# Side-chain swaps in a nanobody against an Alicyclobacillus KOW domain protein

This site on the KOW domain protein from Alicyclobacillus mixes hydrophobic side chains with charged and polar ones, mostly along a helix and nearby loops. A binder has to cover the nonpolar surface while leaving the polar groups either a partner or access to water. All structures and binding outcomes here come from computation, and none has been measured.

Target sequence: MKKSAMGAPRELPPIGSYVEVIQGRDAGLVAVVLAHEGDRFVRIADGDVRRVEKPKKKNVAHVRRIHRMAEGIAQKLMEGGRVTNAELRHAVRMLLEAQTANGQEREQGGTCDGKGRCD

Starting nanobody sequence: EVQLVESGGGLVQPGGSLTLSCAASGFTFSRNPMAWYRQAPGKKRELVAGVNSGGTAVYMDSVKGRFTISRDNAKNSVYLQMNSLRAEDTAVYYCAAIDSSNLLKRYWGQGTLVTVSS

The predicted pose of the binder on its target:
Amino acid sequence: MKKSAMGAPRELPPIGSYVEVIQGRDAGLVAVVLAHEGDRFVRIADGDVRRVEKPKKKNVAHVRRIHRMAEGIAQKLMEGGRVTNAELRHAVRMLLEAQTANGQEREQGGTCDGKGRCD
Amino acid sequence: EVQLVESGGGLVQPGGSLTLSCAASGFTFSRNPMAWYRQAPGKKRELVAGVNSGGTAVYMDSVKGRFTISRDNAKNSVYLQMNSLRAEDTAVYYCAAIDSSNLLKRYWGQGTLVTVSS
């Protein structure tokens, strides 16, 4: 059963989660959500193209939520520390490396299971 | 006006359990990360556990496996379940809301004292 949430706040990607930009000059950029702005915008940075000193404002319609948390970044933000560009680059690199490993495993693991037989 | 009201503190023996509660009002609770901090006498206030709007939690190392943070967005409440308490957990525990629009800003409760002693 669907519940209508008339008047409820729009759900924004959580602080500290990853997003991918899907429109505009930055399309394909993976970044971390550092803040919300109003009901429809996030501030994002990757520590390289979009640096922590000037996070990019993006409409949530122009990003795709990646359902993973940059846990080190999130913890530092909650501790009240300042996140660095190097930390952001590391977090994005860790996500991209995990996605490459998953994609590689899935291609190699077609119908093969734990027995080592493939068709 | 933002208000955070902690409850559930008290005196407990080592190895015991307590549940802290925090009732929040005056802001859009469901968007803000929520956290528990603690401050022991003579020590800096430190993060104990935090939970973002999506329910993902972080913990300081010394409490992992013993403490669980949770939130109930329908009740505007955050909880800290504390198990296997130790003397070094003695502190004033503070509920905090982290402003999702400015993560350098915290809104603080007045704190609730937890004393772990024989």
């Amino acid at each position: 059963m669907k519940k209508s949430a008339m008047g409820a706040p729009r759900e924004l990607p959580p602080i500290g989660s990853y997003v991918e930009v899907i429109q505009g000059r930055d399309a394909g950029l993976v970044a971390v959500v550092l803040a919300h702005e109003g009901d429809r915008f996030v501030r994002i940075a990757d520590g390289d193209v979009r640096r922590v000193e000037k996070p990019k404002k993006k409409n949530v319609a122009h990003v795709r939520r990646i359902h993973r948390m940059a846990e080190g970044i999130a913890q530092k933000l909650m501790e009240g520390g300042r996140v660095t560009n190097a930390e952001l680059r590391h977090a994005v690199r860790m996500l991209l490396e995990a996605q490459t490993a998953n994609g590689q495993e899935r291609e190699q693991g077609g119908t093969c299971d734990g027995k080592g037989r493939c068709d | 006006e933002v208000q955070l009201v902690e409850s559930g503190g008290g005196l407990v023996q080592p190895g015991g359990s307590l549940t802290l509660s925090c009732a929040a009002s005056g802001f859009t609770f469901s968007r803000n990360p929520m956290a528990w901090y603690r401050q022991a006498p003579g020590k800096k206030r430190e993060l104990v556990a935090g939970v973002n709007s999506g329910g993902t939690a972080v913990y300081m190392d010394s409490v992992k496996g013993r403490f669980t943070i949770s939130r109930d967005n329908a009740k505007n409440s955050v909880y800290l379940q504390m198990n296997s308490l130790r003397a070094e957990d003695t502190a004033v525990y503070y509920c905090a809301a982290i402003d999702s629009s400015n993560l350098l800003k915290r809104y603080w409760g007045q704190g609730t004292l937890v004393t772990v002693s024989s």

Numbering is sequential along each chain and follows no antibody scheme. Each variant is built from and compared with the parent sequence, the best design at that point. Swaps always refer to the binder.

## 1. I98M

The I98M change is predicted to hurt binding badly. In the parent, I98 in CDR3 rests against target M78; with methionine, no reliable complex emerges. A longer, more flexible chain may fit less well than branched isoleucine. The swap is dropped.

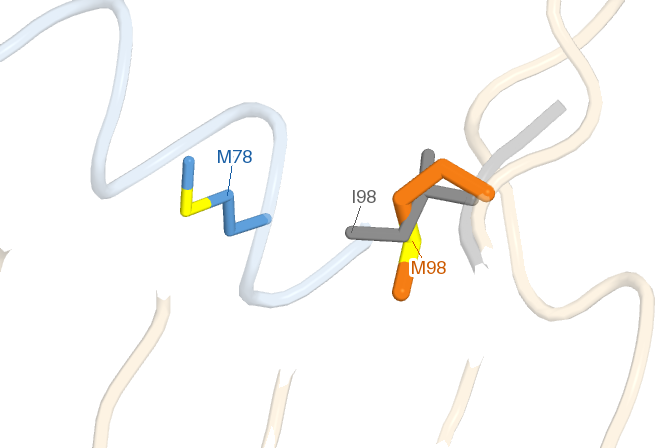
I98M overlaid on the parent pose near target M78, with the old side chain gray, the new one orange and the target blue. In every panel, a dashed line is a polar contact in that particular model; only those that persist from model to model count as bonds in the text.

## 2. N52I+V58T+S100W

Bottom line on N52I+V58T+S100W: much poorer predicted binding. In the parent's CDR2, N52 touches target P14 and M69, and V58 meets target Q75. S100 in CDR3 lies against target I15 and hydrogen-bonds to target H36. The variant cannot be placed with confidence, and no single swap can be blamed. The parent stays.

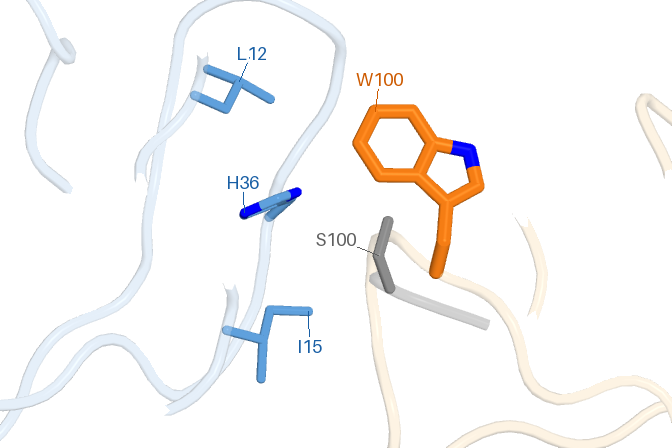
S100W with target L12, I15 and H36.

## 3. S100L

Assessed alone, S100L leaves the binder far behind the parent sequence in predicted binding. Leucine has no hydroxyl to hydrogen-bond with target H36, and it needs more room beside target I15. Either could explain why the model finds no dependable pose. Serine stays.

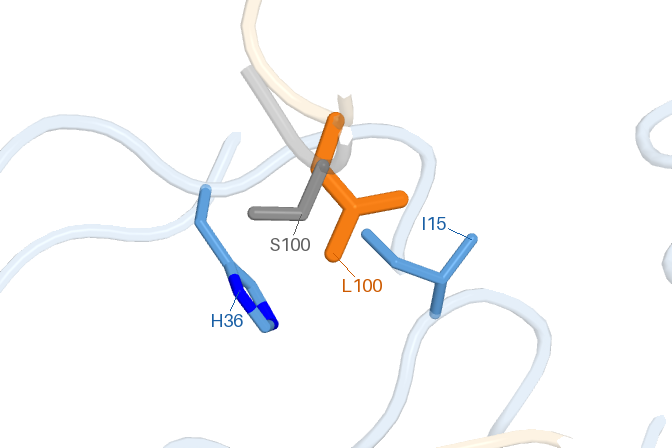
S100L overlaid on the parent pose, with target I15 and H36.

## 4. G50I+V58L+L103Y

With G50I+V58L+L103Y, the result is a much looser predicted binder than the parent sequence. Beforehand, G50 in CDR2 grazes target M78, V58 meets target Q75, and L103 in CDR3 contacts target I15 and L77. Every swap adds bulk, so crowding is plausible, but the pose is too uncertain to tell. None is kept.

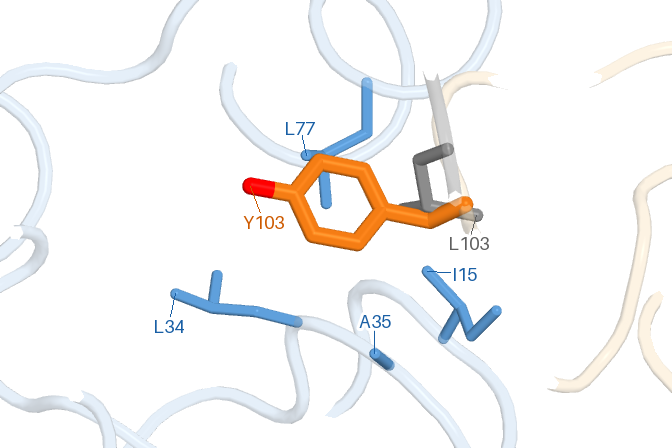
L103Y with target I15, L34, A35 and L77.

## 5. N52D

The binder with N52D is expected to bind far less avidly than the parent sequence. Aspartate keeps roughly the shape of asparagine but brings a charge beside nonpolar target P14 and M69, where shedding water is probably costly. No convincing complex results, and the swap is discarded.

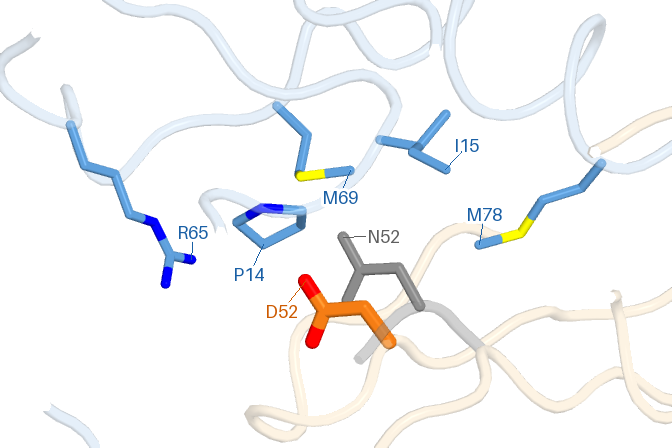
N52D with target P14, I15, R65, M69 and M78.

## 6. R106Y

Adding R106Y is predicted to make binding much weaker. R106 in CDR3 hydrogen-bonds to the backbone of target L77 and M78, near the helix end, where carbonyls are typically free to accept such bonds. Tyrosine probably cannot match arginine's reach and multiple donors, though its own contacts are unresolved. Arginine stays.

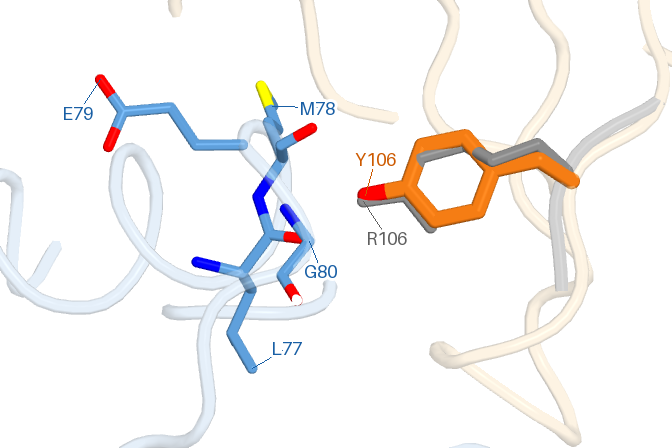
R106Y overlaid on the parent pose, with target L77 through G80.

## 7. G54L+V58H+L103A

The G54L+V58H+L103A change sharply hurts modelled binding. It enlarges a CDR2 glycine that brushes target P14, puts a polar ring at the position facing target Q75, and trims the leucine that covers target I15 and L77. Lost hydrophobic contact may contribute, but the swaps are confounded and the pose is unreliable. The parent stands.

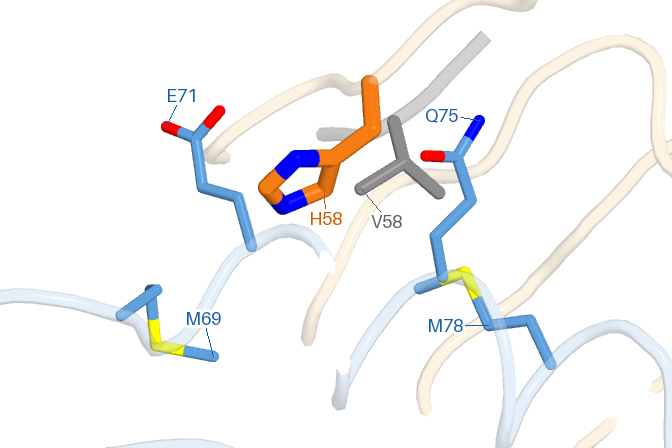
V58H with target M69, E71, Q75 and M78.

## 8. R31M+N52M+S100L

Bottom line on R31M+N52M+S100L: far poorer computed binding. The parent's R31 in CDR1 forms a salt bridge with target D39, hydrogen-bonds to the target R10 backbone and leans on target L12. All three swaps replace polar side chains with nonpolar ones, and no clear pose survives. S100L is already damaging alone, so the methionines' share is unknown. None carries forward.

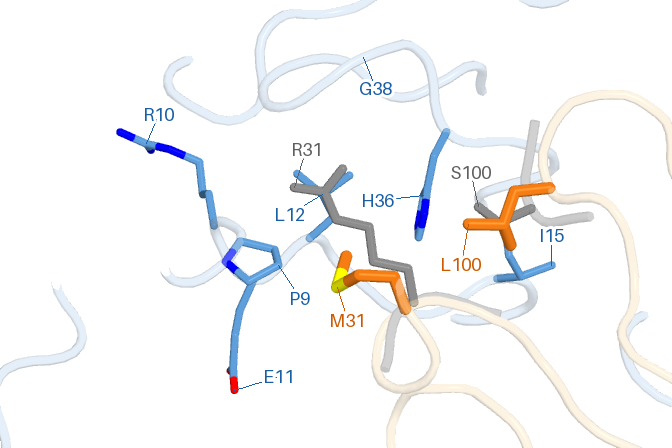
R31M and S100L overlaid on the parent pose, near target R10, L12, I15 and H36.

## 9. R31S

On assessment, R31S falls far short of the parent sequence in predicted binding. Serine is uncharged and probably too short to replace arginine's contacts with target R10, L12 and D39. The binder's placement becomes uncertain, and the swap is dropped.

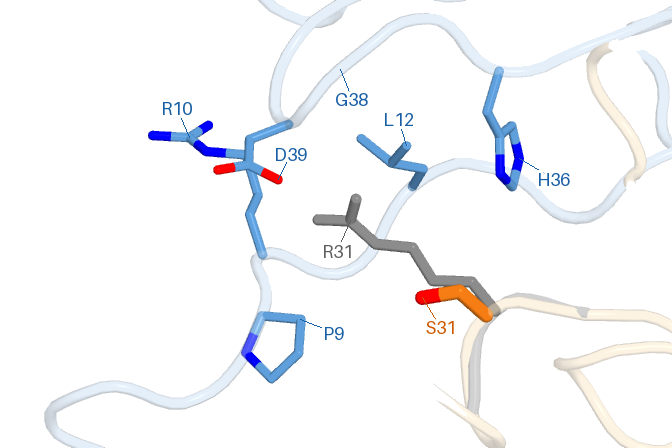
R31S overlaid on the parent pose, near target R10, L12 and D39.

## 10. R106S

R106S is under evaluation, and it gives a far looser modelled binder than the parent sequence. No trustworthy pose appears. Serine can donate a hydrogen bond, but likely cannot reach the backbone of target L77 and M78 as arginine does. The parent is retained.

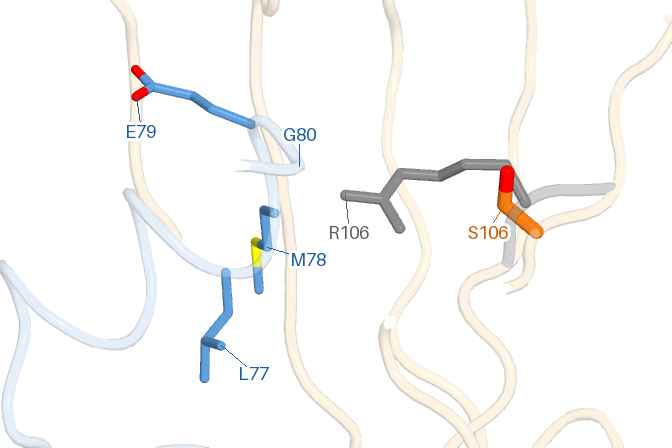
R106S overlaid on the parent pose, with target L77 through G80.

## 11. R31W

The binder with R31W is predicted to bind much less avidly than the parent sequence. Tryptophan could in principle cover target L12, but it cannot form the salt bridge to target D39, and the complex is left undefined. Since small and large replacements both lose, arginine's charge may matter more than size. R31 stays.

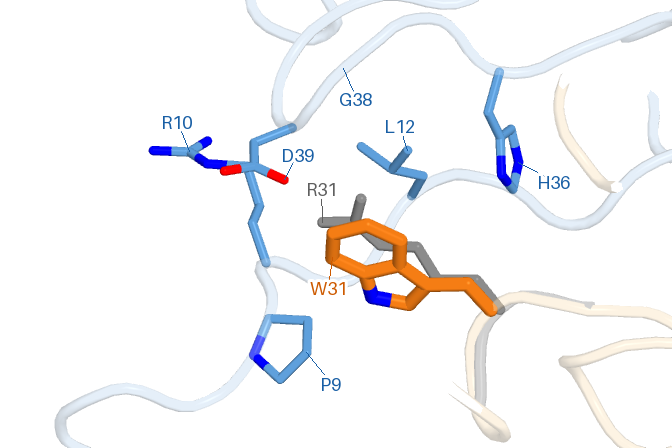
R31W overlaid on the parent pose, near target R10, L12 and D39.

## 12. V58I

Adding V58I is expected to make binding tighter. Valine contacts target Q75, while isoleucine also reaches target E71 and M78 along the same helix face. The extra carbon seems to extend the packing while preserving valine's branching near the backbone. This variant becomes the parent sequence.

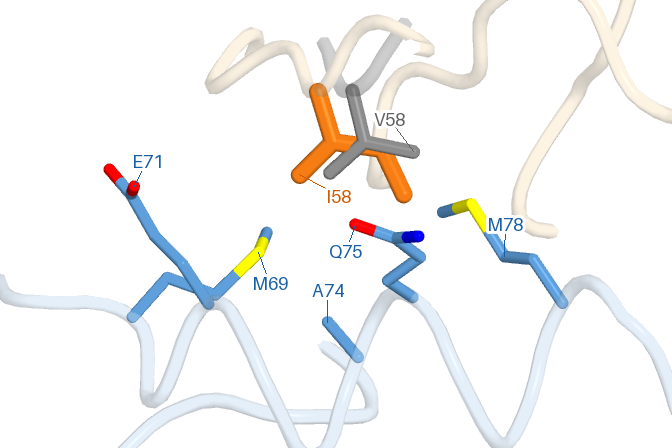
V58I with target M69, E71, A74, Q75 and M78.

## 13. G54W

The G54W change hurts predicted binding. Glycine only skims target P14, whereas tryptophan lies against target P14, S17 and H67. The added contacts do not explain the loss, and the V58I parent stays.

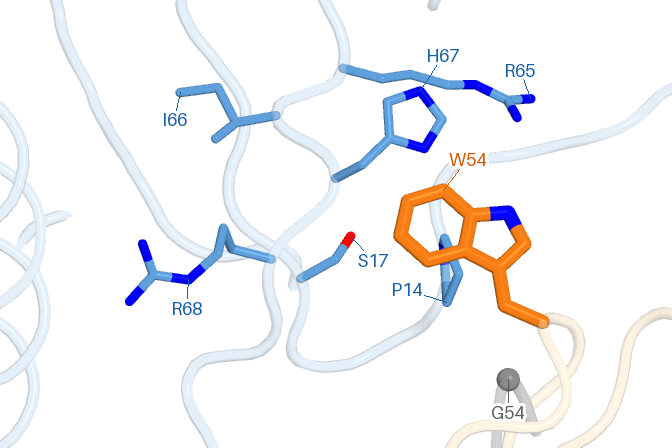
G54W with target P14, S17 and R65 through R68.

## 14. T56V+S100L+R106Y

Bottom line on T56V+S100L+R106Y: much poorer modelled binding. T56 in CDR2 sits against target M69 in the parent, and the variant has no credible pose. S100L and R106Y each lost heavily alone, plausibly by giving up hydrogen bonds, so little can be learned about T56V. All three are dropped.

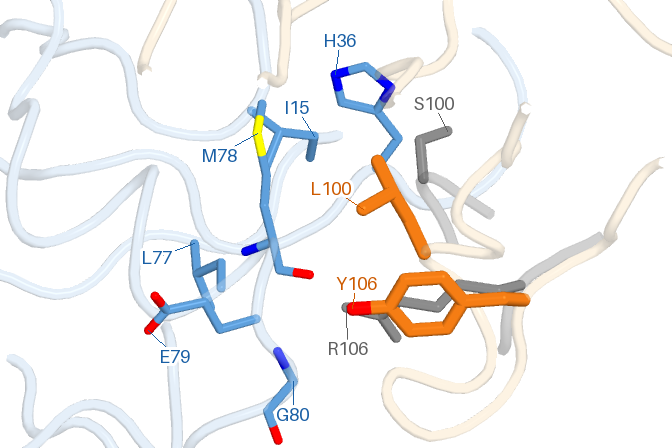
R106Y and S100L overlaid on the parent pose, near target I15, H36, L77 and M78.

## 15. T56S+L103I+R106Q

Assessed together, T56S+L103I+R106Q are predicted to underperform the parent sequence by a wide margin. They remove a methyl group near target M69, move a branch point near target I15 and L77, and shorten and neutralize the donor to the target helix backbone. The pose is uncertain and the cause is not isolated. The parent is unchanged.

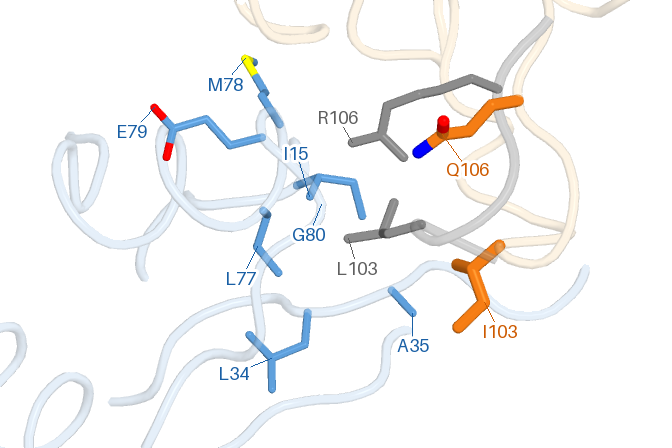
L103I and R106Q overlaid on the parent pose, near target I15, L77 and M78.

## 16. N52I

Evaluated alone, N52I gives a far looser predicted binder than the parent sequence. Isoleucine keeps the contacts with target P14 and M69 and adds target M78, but binder P33 in CDR1 loses touch with target I15. The local gain may come at the expense of the neighbouring loop's fit. The swap is not adopted here.

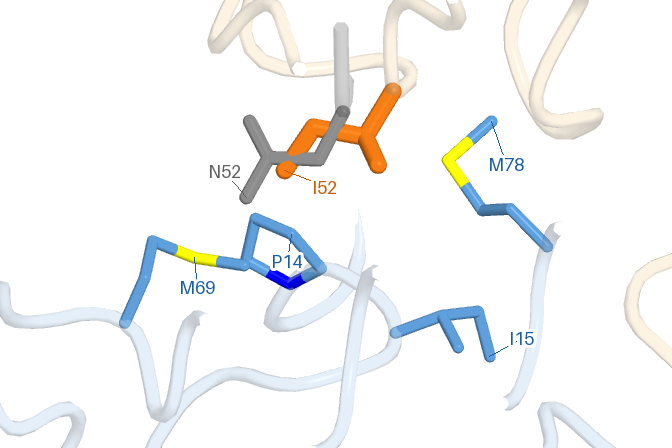
N52I with target P14, I15, M69 and M78.

## 17. N52I+G54W+A57T

The binder with N52I+G54W+A57T is expected to bind more avidly than the parent sequence. Position 52 leaves target P14, keeps target M69 and gains target A74 and M78. W54 spreads over target P14, S17, H67 and R68. Elsewhere, binder P33 picks up target M78, and binder S53 picks up target P14. Position 57 in CDR2 makes no lasting contact before or after.

N52I and G54W each lose alone on this same parent, so their effects depend on context. They may complement each other, or T57 may reshape the loop; no variant separates these explanations. All three enter the parent sequence.

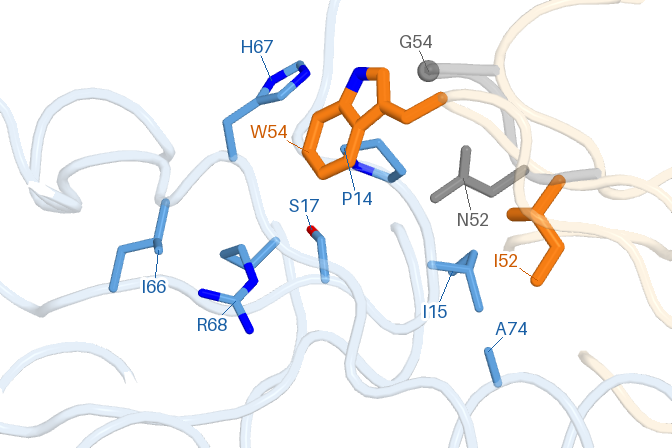
N52I and G54W near target P14, S17, H67, R68 and A74.

## 18. K105P

Adding K105P is predicted to make binding tighter. K105 in CDR3 has no persistent target contact, and proline only grazes target M78, but the whole pose shifts. Binder S53 gains target M69, and binder T56 and I58 gain target E71 relative to the current parent. Binder R31 loses target L12 and D39, and binder P33 loses target M78. Proline restricts the backbone, so it may act indirectly by reshaping CDR3 and seating CDR2 more closely. The swap is kept.

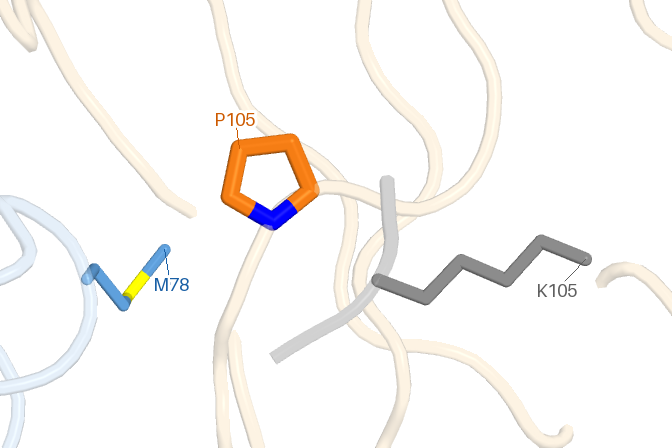
K105P beside target M78, with the old binder overlaid on the new pose.

## The resulting design

The best design is N52I+G54W+A57T+V58I+K105P. It is predicted to bind far better than the start, and its interface is modelled with confidence.

Final sequence: EVQLVESGGGLVQPGGSLTLSCAASGFTFSRNPMAWYRQAPGKKRELVAGVISWGTTIYMDSVKGRFTISRDNAKNSVYLQMNSLRAEDTAVYYCAAIDSSNLLPRYWGQGTLVTVSS

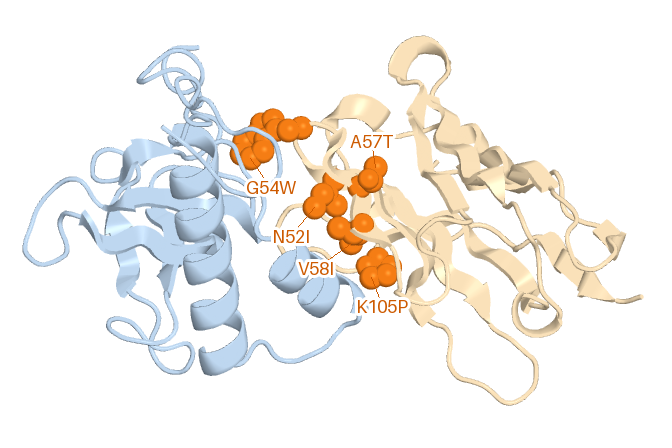
The final complex, with the target pale blue, the binder pale orange and side chains that differ from the start as orange spheres.

## What this target wants from a binder

The predictions favor hydrophobic cover around target M78, supplied by binder L47, I52, I58 and I98, with framework Y37 hydrogen-bonding to its backbone. Isoleucine is preferred to valine at 58 and to methionine at 98. Binder L103 extends the cover to target I15, A74 and L77.

CDR2 carries much of the final interface. Small S53 and T56 meet target M69, and aromatic W54 covers target P14 and H67. I52 and W54 are favored as a set with T57, and proline at 105 helps in that background.

The predictions argue against introducing I52 or W54 alone, placing a negative charge at 52, or putting leucine at 100. They also favor arginine over serine or the aromatic residues tried at 31 and 106. R31, S100 and R106 are not among the final pose's main contacts, however, so the case for keeping them rests on the earlier poses.